# Mutating a nanobody against the thioesterase YigI

The starting design was a nanobody (VHH) modelled with all three CDR loops against helices and a neighbouring strand of its target, the medium/long-chain acyl-CoA thioesterase YigI from Chrysiogenaceae.

Target sequence: MDTAPYLSRIADRQPGANPLMDFLQIEPVKMGPQEVQFCLRSSGDLAQGAGLVGGGILATLADEAMAHLCLFHLGDGKATVTVELTMRYLKPAMPGDTLIGRAFPVKMGRTIMHVEAEVLRERDNECLARSQAVFMAVGK

Starting nanobody: QVQLQESGGGLVQAGGSLRLSCAASGNNISDNYVGWYRQAPGKEREFVAGIFRGSIDYADSVKGRFTISRDNAKNTVYLQMNSLKPEDTAVYYCAALDFEYLRRYWGQGTQVTVSS

Structure prediction before any mutation:
Amino acid sequence: MDTAPYLSRIADRQPGANPLMDFLQIEPVKMGPQEVQFCLRSSGDLAQGAGLVGGGILATLADEAMAHLCLFHLGDGKATVTVELTMRYLKPAMPGDTLIGRAFPVKMGRTIMHVEAEVLRERDNECLARSQAVFMAVGK
Amino acid sequence: QVQLQESGGGLVQAGGSLRLSCAASGNNISDNYVGWYRQAPGKEREFVAGIFRGSIDYADSVKGRFTISRDNAKNTVYLQMNSLKPEDTAVYYCAALDFEYLRRYWGQGTQVTVSS
Repeated sequence: MDTAPYLSRIADRQPGANPLMDFLQIEPVKMGPQEVQFCLRSSGDLAQGAGLVGGGILATLADEAMAHLCLFHLGDGKATVTVELTMRYLKPAMPGDTLIGRAFPVKMGRTIMHVEAEVLRERDNECLARSQAVFMAVGK
Repeated sequence: QVQLQESGGGLVQAGGSLRLSCAASGNNISDNYVGWYRQAPGKEREFVAGIFRGSIDYADSVKGRFTISRDNAKNTVYLQMNSLKPEDTAVYYCAALDFEYLRRYWGQGTQVTVSS
């Protein structure tokens, strides 16, 4: 992965740069070494059988935000993989909510990165979930 | 908020060299993606070179001839252009992408003309 052109394309919201983000309509709000924020405008297509936004969708939003924080930290063309991701679901997300995934560094090494995130409801900033994860730098 | 000023353009014979500078003021650009772009008459603006931290990228047409670099102490990005060809004739722009606001700030451009 060529990190500089990739992050530039993400910032421009260019289609095809990240097919997963395109599919789920996850968009950047800001990126930097101390925080990454992504948003997701949910719809009924993301509801699970009880009518809530699926927990896996919140996890995906958090994982993408934390992954981009790691890419921003690395900055040298290495990719990352998720080693472990833990989610704590605190309140339900409803279809129609706009969700904000915010990622923060915990301990950022050259190979192993410890990160955390929260998923907020945009309209009132209520925390719907918390996350922590370990990422590993891979490639050249 | 950030303002970019290109300099170093001019007229040069084919095979010659030029060094462009992109000096930033108003904000520090060390955490920005900074790119050089060019636009020849009647053509769309095209990417030339970009730099973000330790990651550098070049358009295929300039690899081996152009070198991008930055001096964070001077808040400046450079484009060293060697082995210039008439096809390199264009207005050259620098742009800084600020990831905090997801905004690209453009300079005014500097003309490079390569004569045969």

Numbering is sequential along each chain and follows no antibody scheme. Binder residues Tyr33, Phe52, Ser55 and Asp57 gathered around target Ala4 and Pro5. In CDR3, Leu97 and Arg104 lay farther along the same target helix, while Phe99, Glu100 and Leu102 reached the strand.

Every structure, gain, loss and neutral result here was computed, not measured. Each mutant was built from and compared with the reference, the best design so far.

## Mutant 1

Isoleucine was put in place of Leu102, which rested against target Ala11, Pro28 and Val29. Predicted affinity was essentially unchanged, and the reference stood. Isoleucine also reached target Lys30 and Met31, but losses in CDR2, including the hydrogen bond from Ser55, may have offset this.

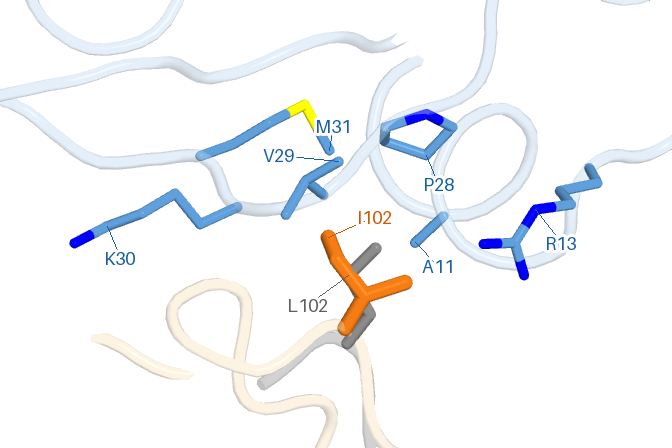
Isoleucine (orange) in place of Leu102 (gray), with target Ala11 and Pro28 to Met31 (blue). Here and below, any dashes link polar atoms that lie close in one sampled model; the text goes by what most predictions agree on, which may be fewer bonds.

## Mutant 2

Tyrosine went in place of Phe52, tryptophan in place of Asp57 and aspartate in place of Glu100. On the target, Phe52 had touched Ala4, Leu7 and Phe72, Asp57 had met Pro5, and Glu100 had paired with Lys30. The mutant scored far below the reference. No reliable pose emerged, and the individual effects could not be separated.

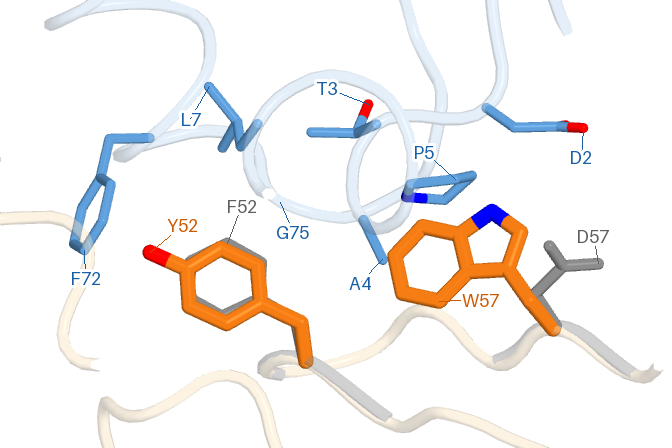
Binder Tyr52 and Trp57 laid onto the earlier pose, with target Ala4, Pro5 and Phe72.

## Mutant 3

This mutant carried phenylalanine in place of Asp31, tryptophan in place of Tyr33 and valine in place of Phe52. Asp31 had grazed target Phe72, while both aromatics met target Ala4. Predicted affinity decreased sharply. The pose became uncertain, perhaps because reshaping neighbouring side chains together spoiled their fit.

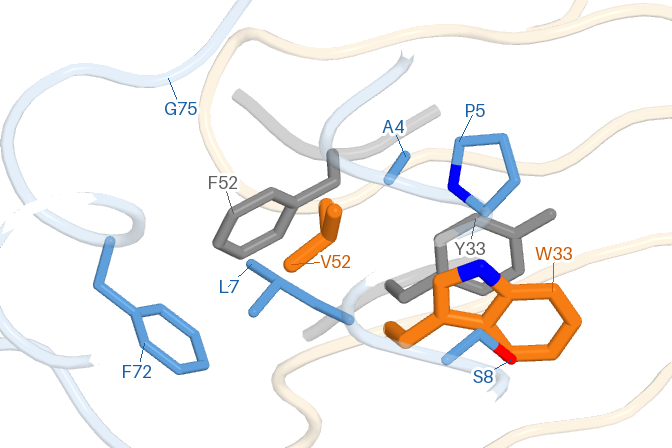
Valine in place of Phe52 and tryptophan in place of Tyr33, with target Ala4, Ser8 and Phe72.

## Mutant 4

Threonine was tried in place of Ser55, which hydrogen-bonded to the backbone of target Ala4. The mutation was predicted to be harmless but was not kept. Threonine bonded instead to the backbone of target Gly75 and Gly77, apparently an even exchange.

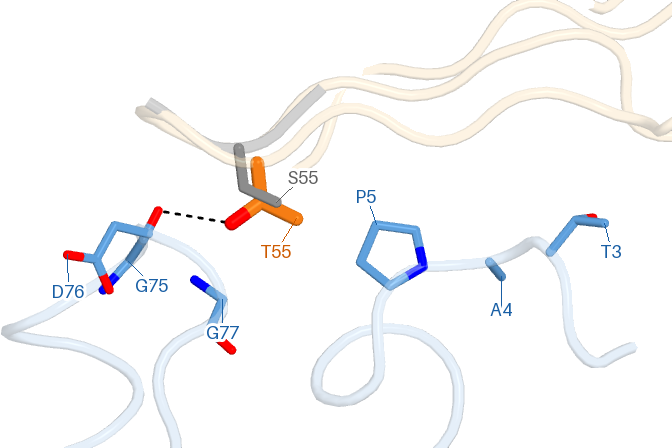
Threonine in place of Ser55, with target Ala4, Gly75 and Gly77.

## Mutant 5

Glycine in place of Ser55 removed the hydroxyl that bonded to target Ala4. The mutant scored about level with the reference, which stayed. Glycine only brushed target Ala4 and Asp76, suggesting that the hydrogen bond had contributed little.

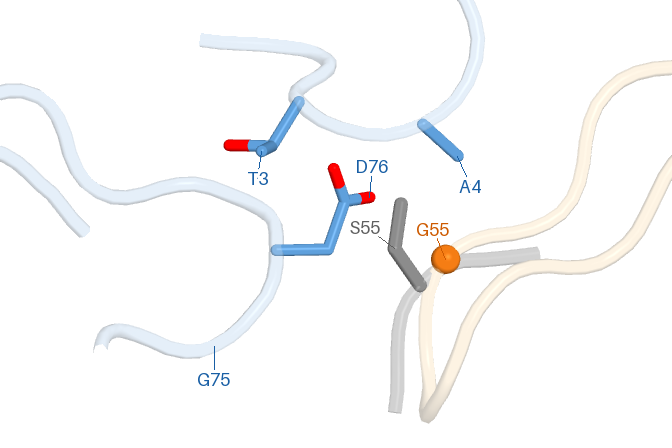
Glycine in place of Ser55, with target Ala4 and Asp76.

## Mutant 6

Serine was put in place of Arg104, which hydrogen-bonded to target Ser8 and formed a salt bridge with target Asp12. The result was a far poorer predicted binder, with no dependable pose. Serine, short and uncharged, probably could not replace either link.

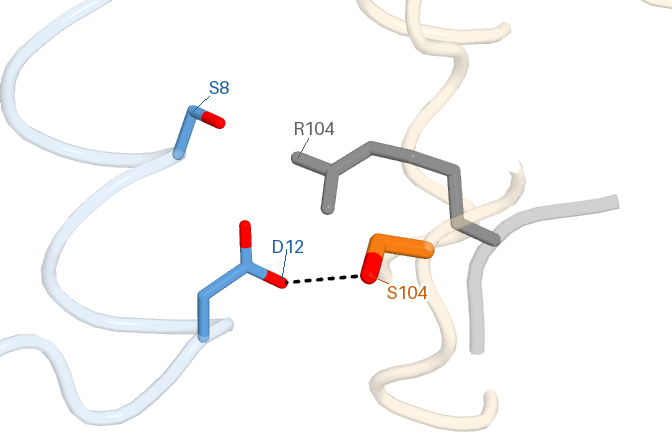
Serine in place of Arg104, with target Ser8 and Asp12.

## Mutant 7

Asparagine went in place of Phe52, whose ring lay against target Ala4, Leu7 and Phe72. This was predicted to be very harmful, and the nanobody could not be placed with confidence. A small polar amide was presumably a poor partner for these nonpolar side chains.

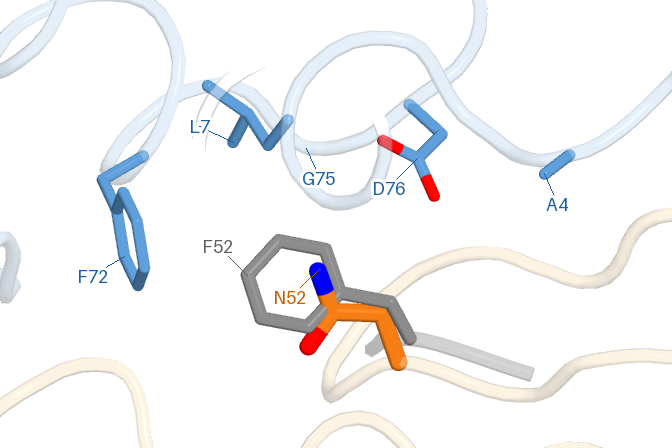
Asparagine in place of Phe52, with target Ala4, Leu7 and Phe72.

## Mutant 8

Arginine was tried in place of Glu100, the salt-bridge partner of target Lys30. Predicted affinity decreased. Arginine made only glancing contact with target Lys30 and Met31, probably because reversing the charge turned attraction into repulsion.

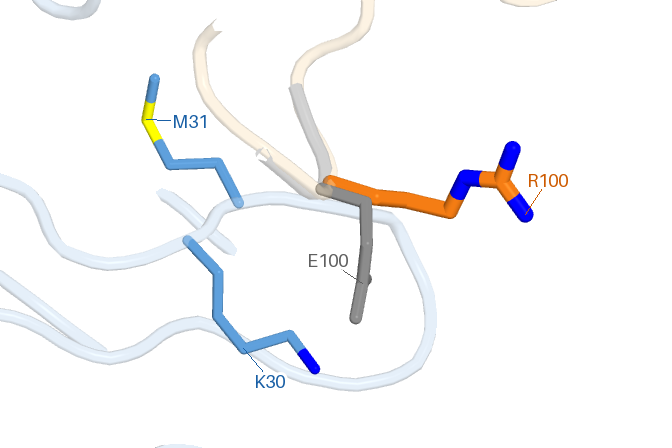
Arginine in place of Glu100, with target Lys30 and Met31.

## Mutant 9

Threonine was put in place of Arg53, which lightly touched target Pro33, Phe72 and Gly75. The mutant scored below the reference. Threonine made no consistent contact with the target, although losing such faint contacts did not clearly explain the result.

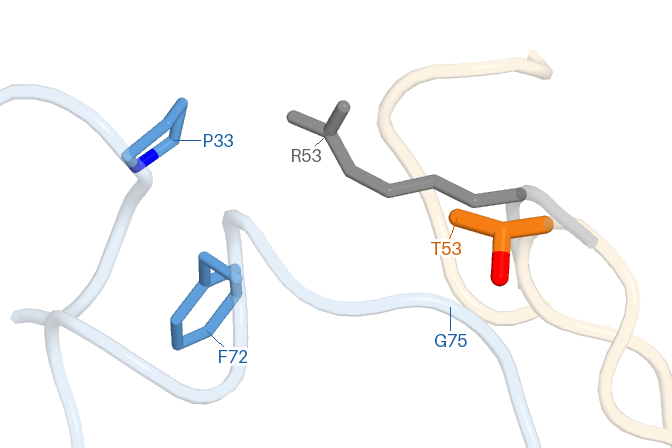
Threonine in place of Arg53, with target Pro33, Phe72 and Gly75.

## Mutant 10

Threonine went in place of Leu97, which sat against target Ser8 and Ala11. Predicted affinity decreased greatly, and the pose was unresolved. The shorter, more polar side chain likely failed to cover this face of the helix.

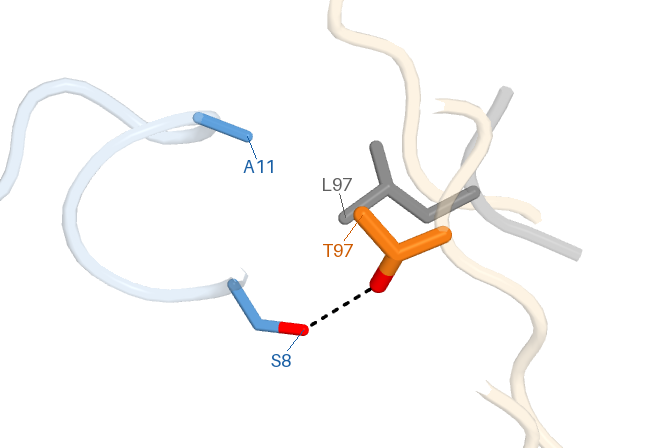
Threonine in place of Leu97, with target Ser8 and Ala11.

## Mutant 11

Tyrosine was tried in place of Asp57, which touched target Pro5. The mutant was a better predicted binder and became the reference. Tyrosine lay against target Asp2, Ala4, Pro5 and Asp76 and hydrogen-bonded to the last. Broader packing and less negative charge near these aspartates probably outweighed the contacts that binder Phe52 and Ser55 gave up.

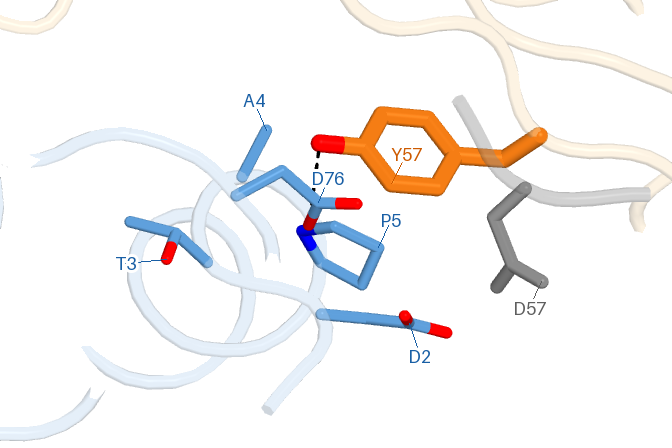
Tyrosine in place of Asp57, with target Asp2, Ala4, Pro5 and Asp76.

## Mutant 12

Tyrosine was put in place of Ser55, which now rested against target Asp76. The mutation was predicted to be harmful. The ring touched target Gly75 as well as Asp76, so contacts alone gave no explanation. Since glycine and threonine had been tolerated earlier, bulk may have been the difficulty.

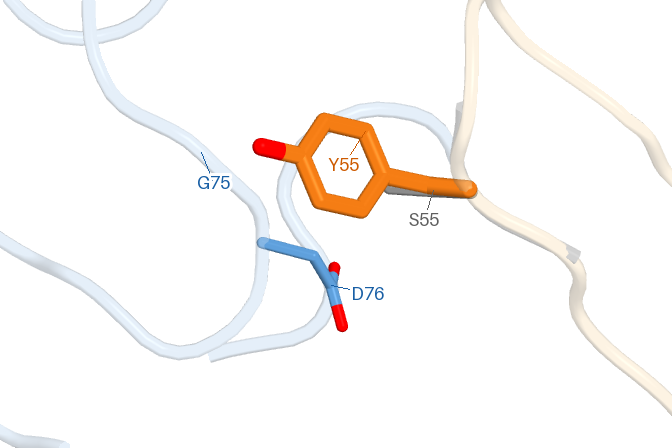
Tyrosine in place of Ser55, with target Gly75 and Asp76.

## Mutant 13

Tyrosine went in place of Phe52, now touching target Ala4 and Phe72. Predicted affinity held about steady, and the reference was retained. Both contacts survived, suggesting that the ring mattered and the added hydroxyl did not.

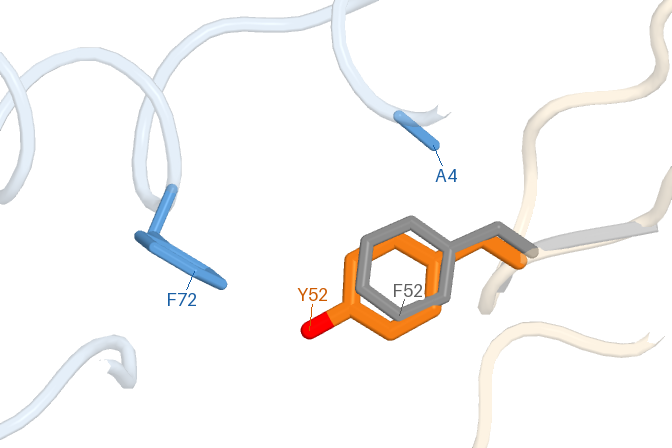
Tyrosine in place of Phe52, with target Ala4 and Phe72.

## Mutant 14

This mutant had asparagine in place of Tyr57, tryptophan in place of Leu102 and glutamine in place of Arg104. Their target partners had included Asp76, Val29 and Asp12, respectively. It scored far below the reference and lacked a trustworthy pose. Lost packing, crowding or the missing salt bridge could each have contributed.

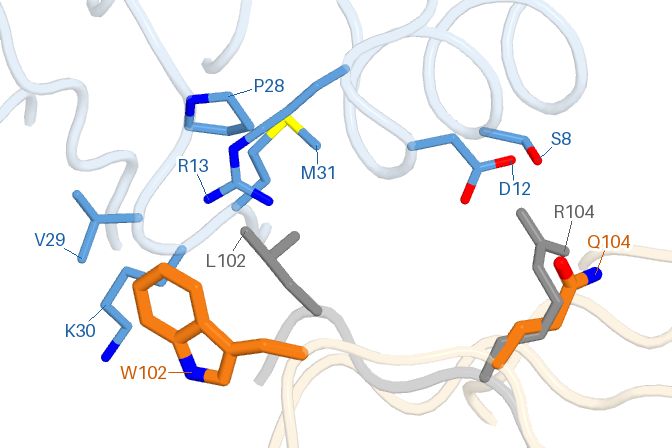
Binder Trp102 and Gln104 laid onto the earlier pose, with target Ser8, Asp12 and Pro28 to Met31.

## Mutant 15

Glutamate was tried in place of Leu102, which contacted target Ala11, Pro28 and Val29. The mutant was a much poorer predicted binder, with no settled pose. Burying a charge against this nonpolar patch was probably too costly.

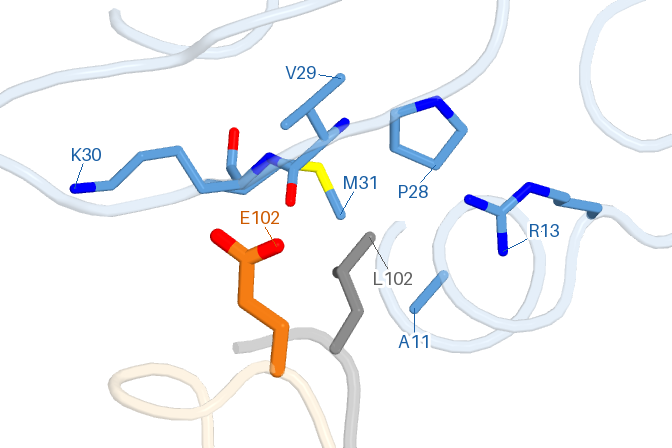
Glutamate in place of Leu102, laid onto the earlier pose, with target Ala11, Pro28 and Val29.

## Mutant 16

Isoleucine was again put in place of Leu102, which still lay against target Ala11, Pro28 and Val29. Predicted affinity increased, and the mutant became the reference. Isoleucine added contacts with target Lys30 and Met31, as in the neutral mutant 1, but this time binder Ser55 gained a hydrogen bond to target Asp76. Tyr57, the only difference between the two mutants, may have steadied CDR2 enough for the extra packing to count.

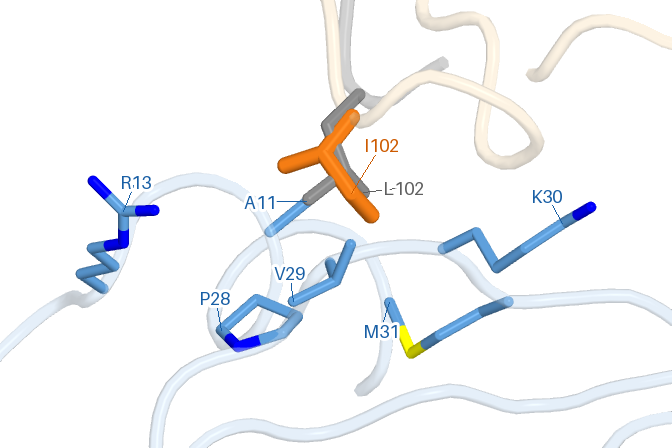
Isoleucine in place of Leu102, with target Ala11 and Pro28 to Met31.

## Mutant 17

Asparagine went in place of Asp31, tyrosine in place of Phe52 and isoleucine in place of Tyr101. Asp31 had no lasting target contact, Phe52 touched target Ala4 and Phe72, and Tyr101 grazed target Val29. The combination was predicted to be helpful and became the reference.

The contacts did not reveal why. Asn31 and Ile101 remained peripheral, while Tyr52 lost its packing against target Phe72 and binder Arg53 lost a hydrogen bond to that residue's backbone. No single mutation could be credited.

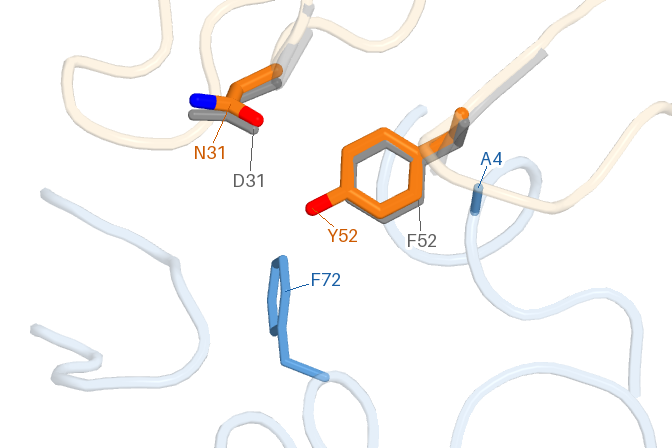
Tyrosine in place of Phe52 and asparagine in place of Asp31, with target Ala4 and Phe72.

## Mutant 18

Phenylalanine was tried in place of Tyr33, which lay against target Ala4 and Ser8. The mutant scored below the reference. The ring kept both contacts, so the hydroxyl apparently mattered in a way they did not show.

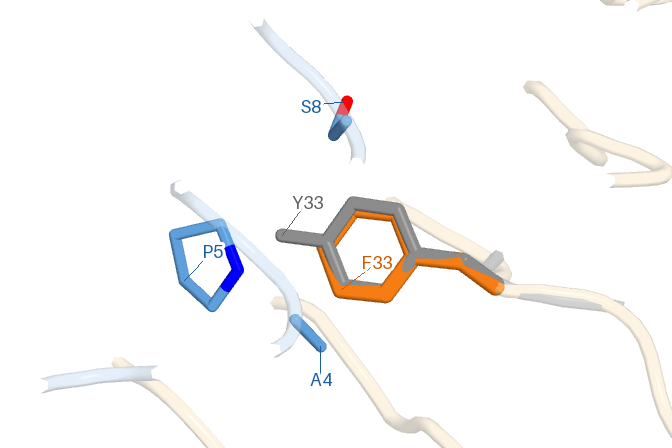
Phenylalanine in place of Tyr33, with target Ala4, Pro5 and Ser8.

## The resulting design

Mutant 17 was the best overall, carrying Asn31, Tyr52, Tyr57, Ile101 and Ile102. It was a far better predicted binder than the starting design, and its interface was modelled with confidence.

Final nanobody: QVQLQESGGGLVQAGGSLRLSCAASGNNISNNYVGWYRQAPGKEREFVAGIYRGSIYYADSVKGRFTISRDNAKNTVYLQMNSLKPEDTAVYYCAALDFEIIRRYWGQGTQVTVSS

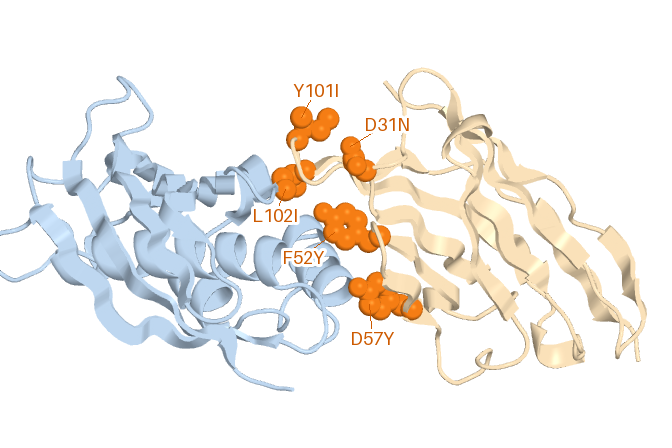
The final complex, with the target pale blue, the binder pale orange and the mutated side chains as orange spheres.

## What this target wants from a binder

The predictions favored nonpolar packing supported by matched charges. Binder Leu97 covered the helix at target Ser8 and Ala11, while Ile102 and Phe99 spanned helix and strand. Phe99, which was never varied, also made a backbone hydrogen bond with target Met31. A long positive side chain at binder position 104 suited target Asp12, and glutamate at binder position 100 suited target Lys30.

Around target Ala4, the predictions favored aromatic binder residues: tyrosine at 33, phenylalanine or tyrosine at 52, and tyrosine at 57, where it could hydrogen-bond to target Asp76. They also preferred a small residue at 55 and arginine over threonine at 53.

The binder changes to avoid, by these estimates, were small polar residues at 52, 97 or 104, a negative charge at 102, a positive charge at 100 and bulk at 55. Isoleucine at 102 scored above leucine only once Tyr57 was present, so a neutral mutation can merit another try after the interface changes.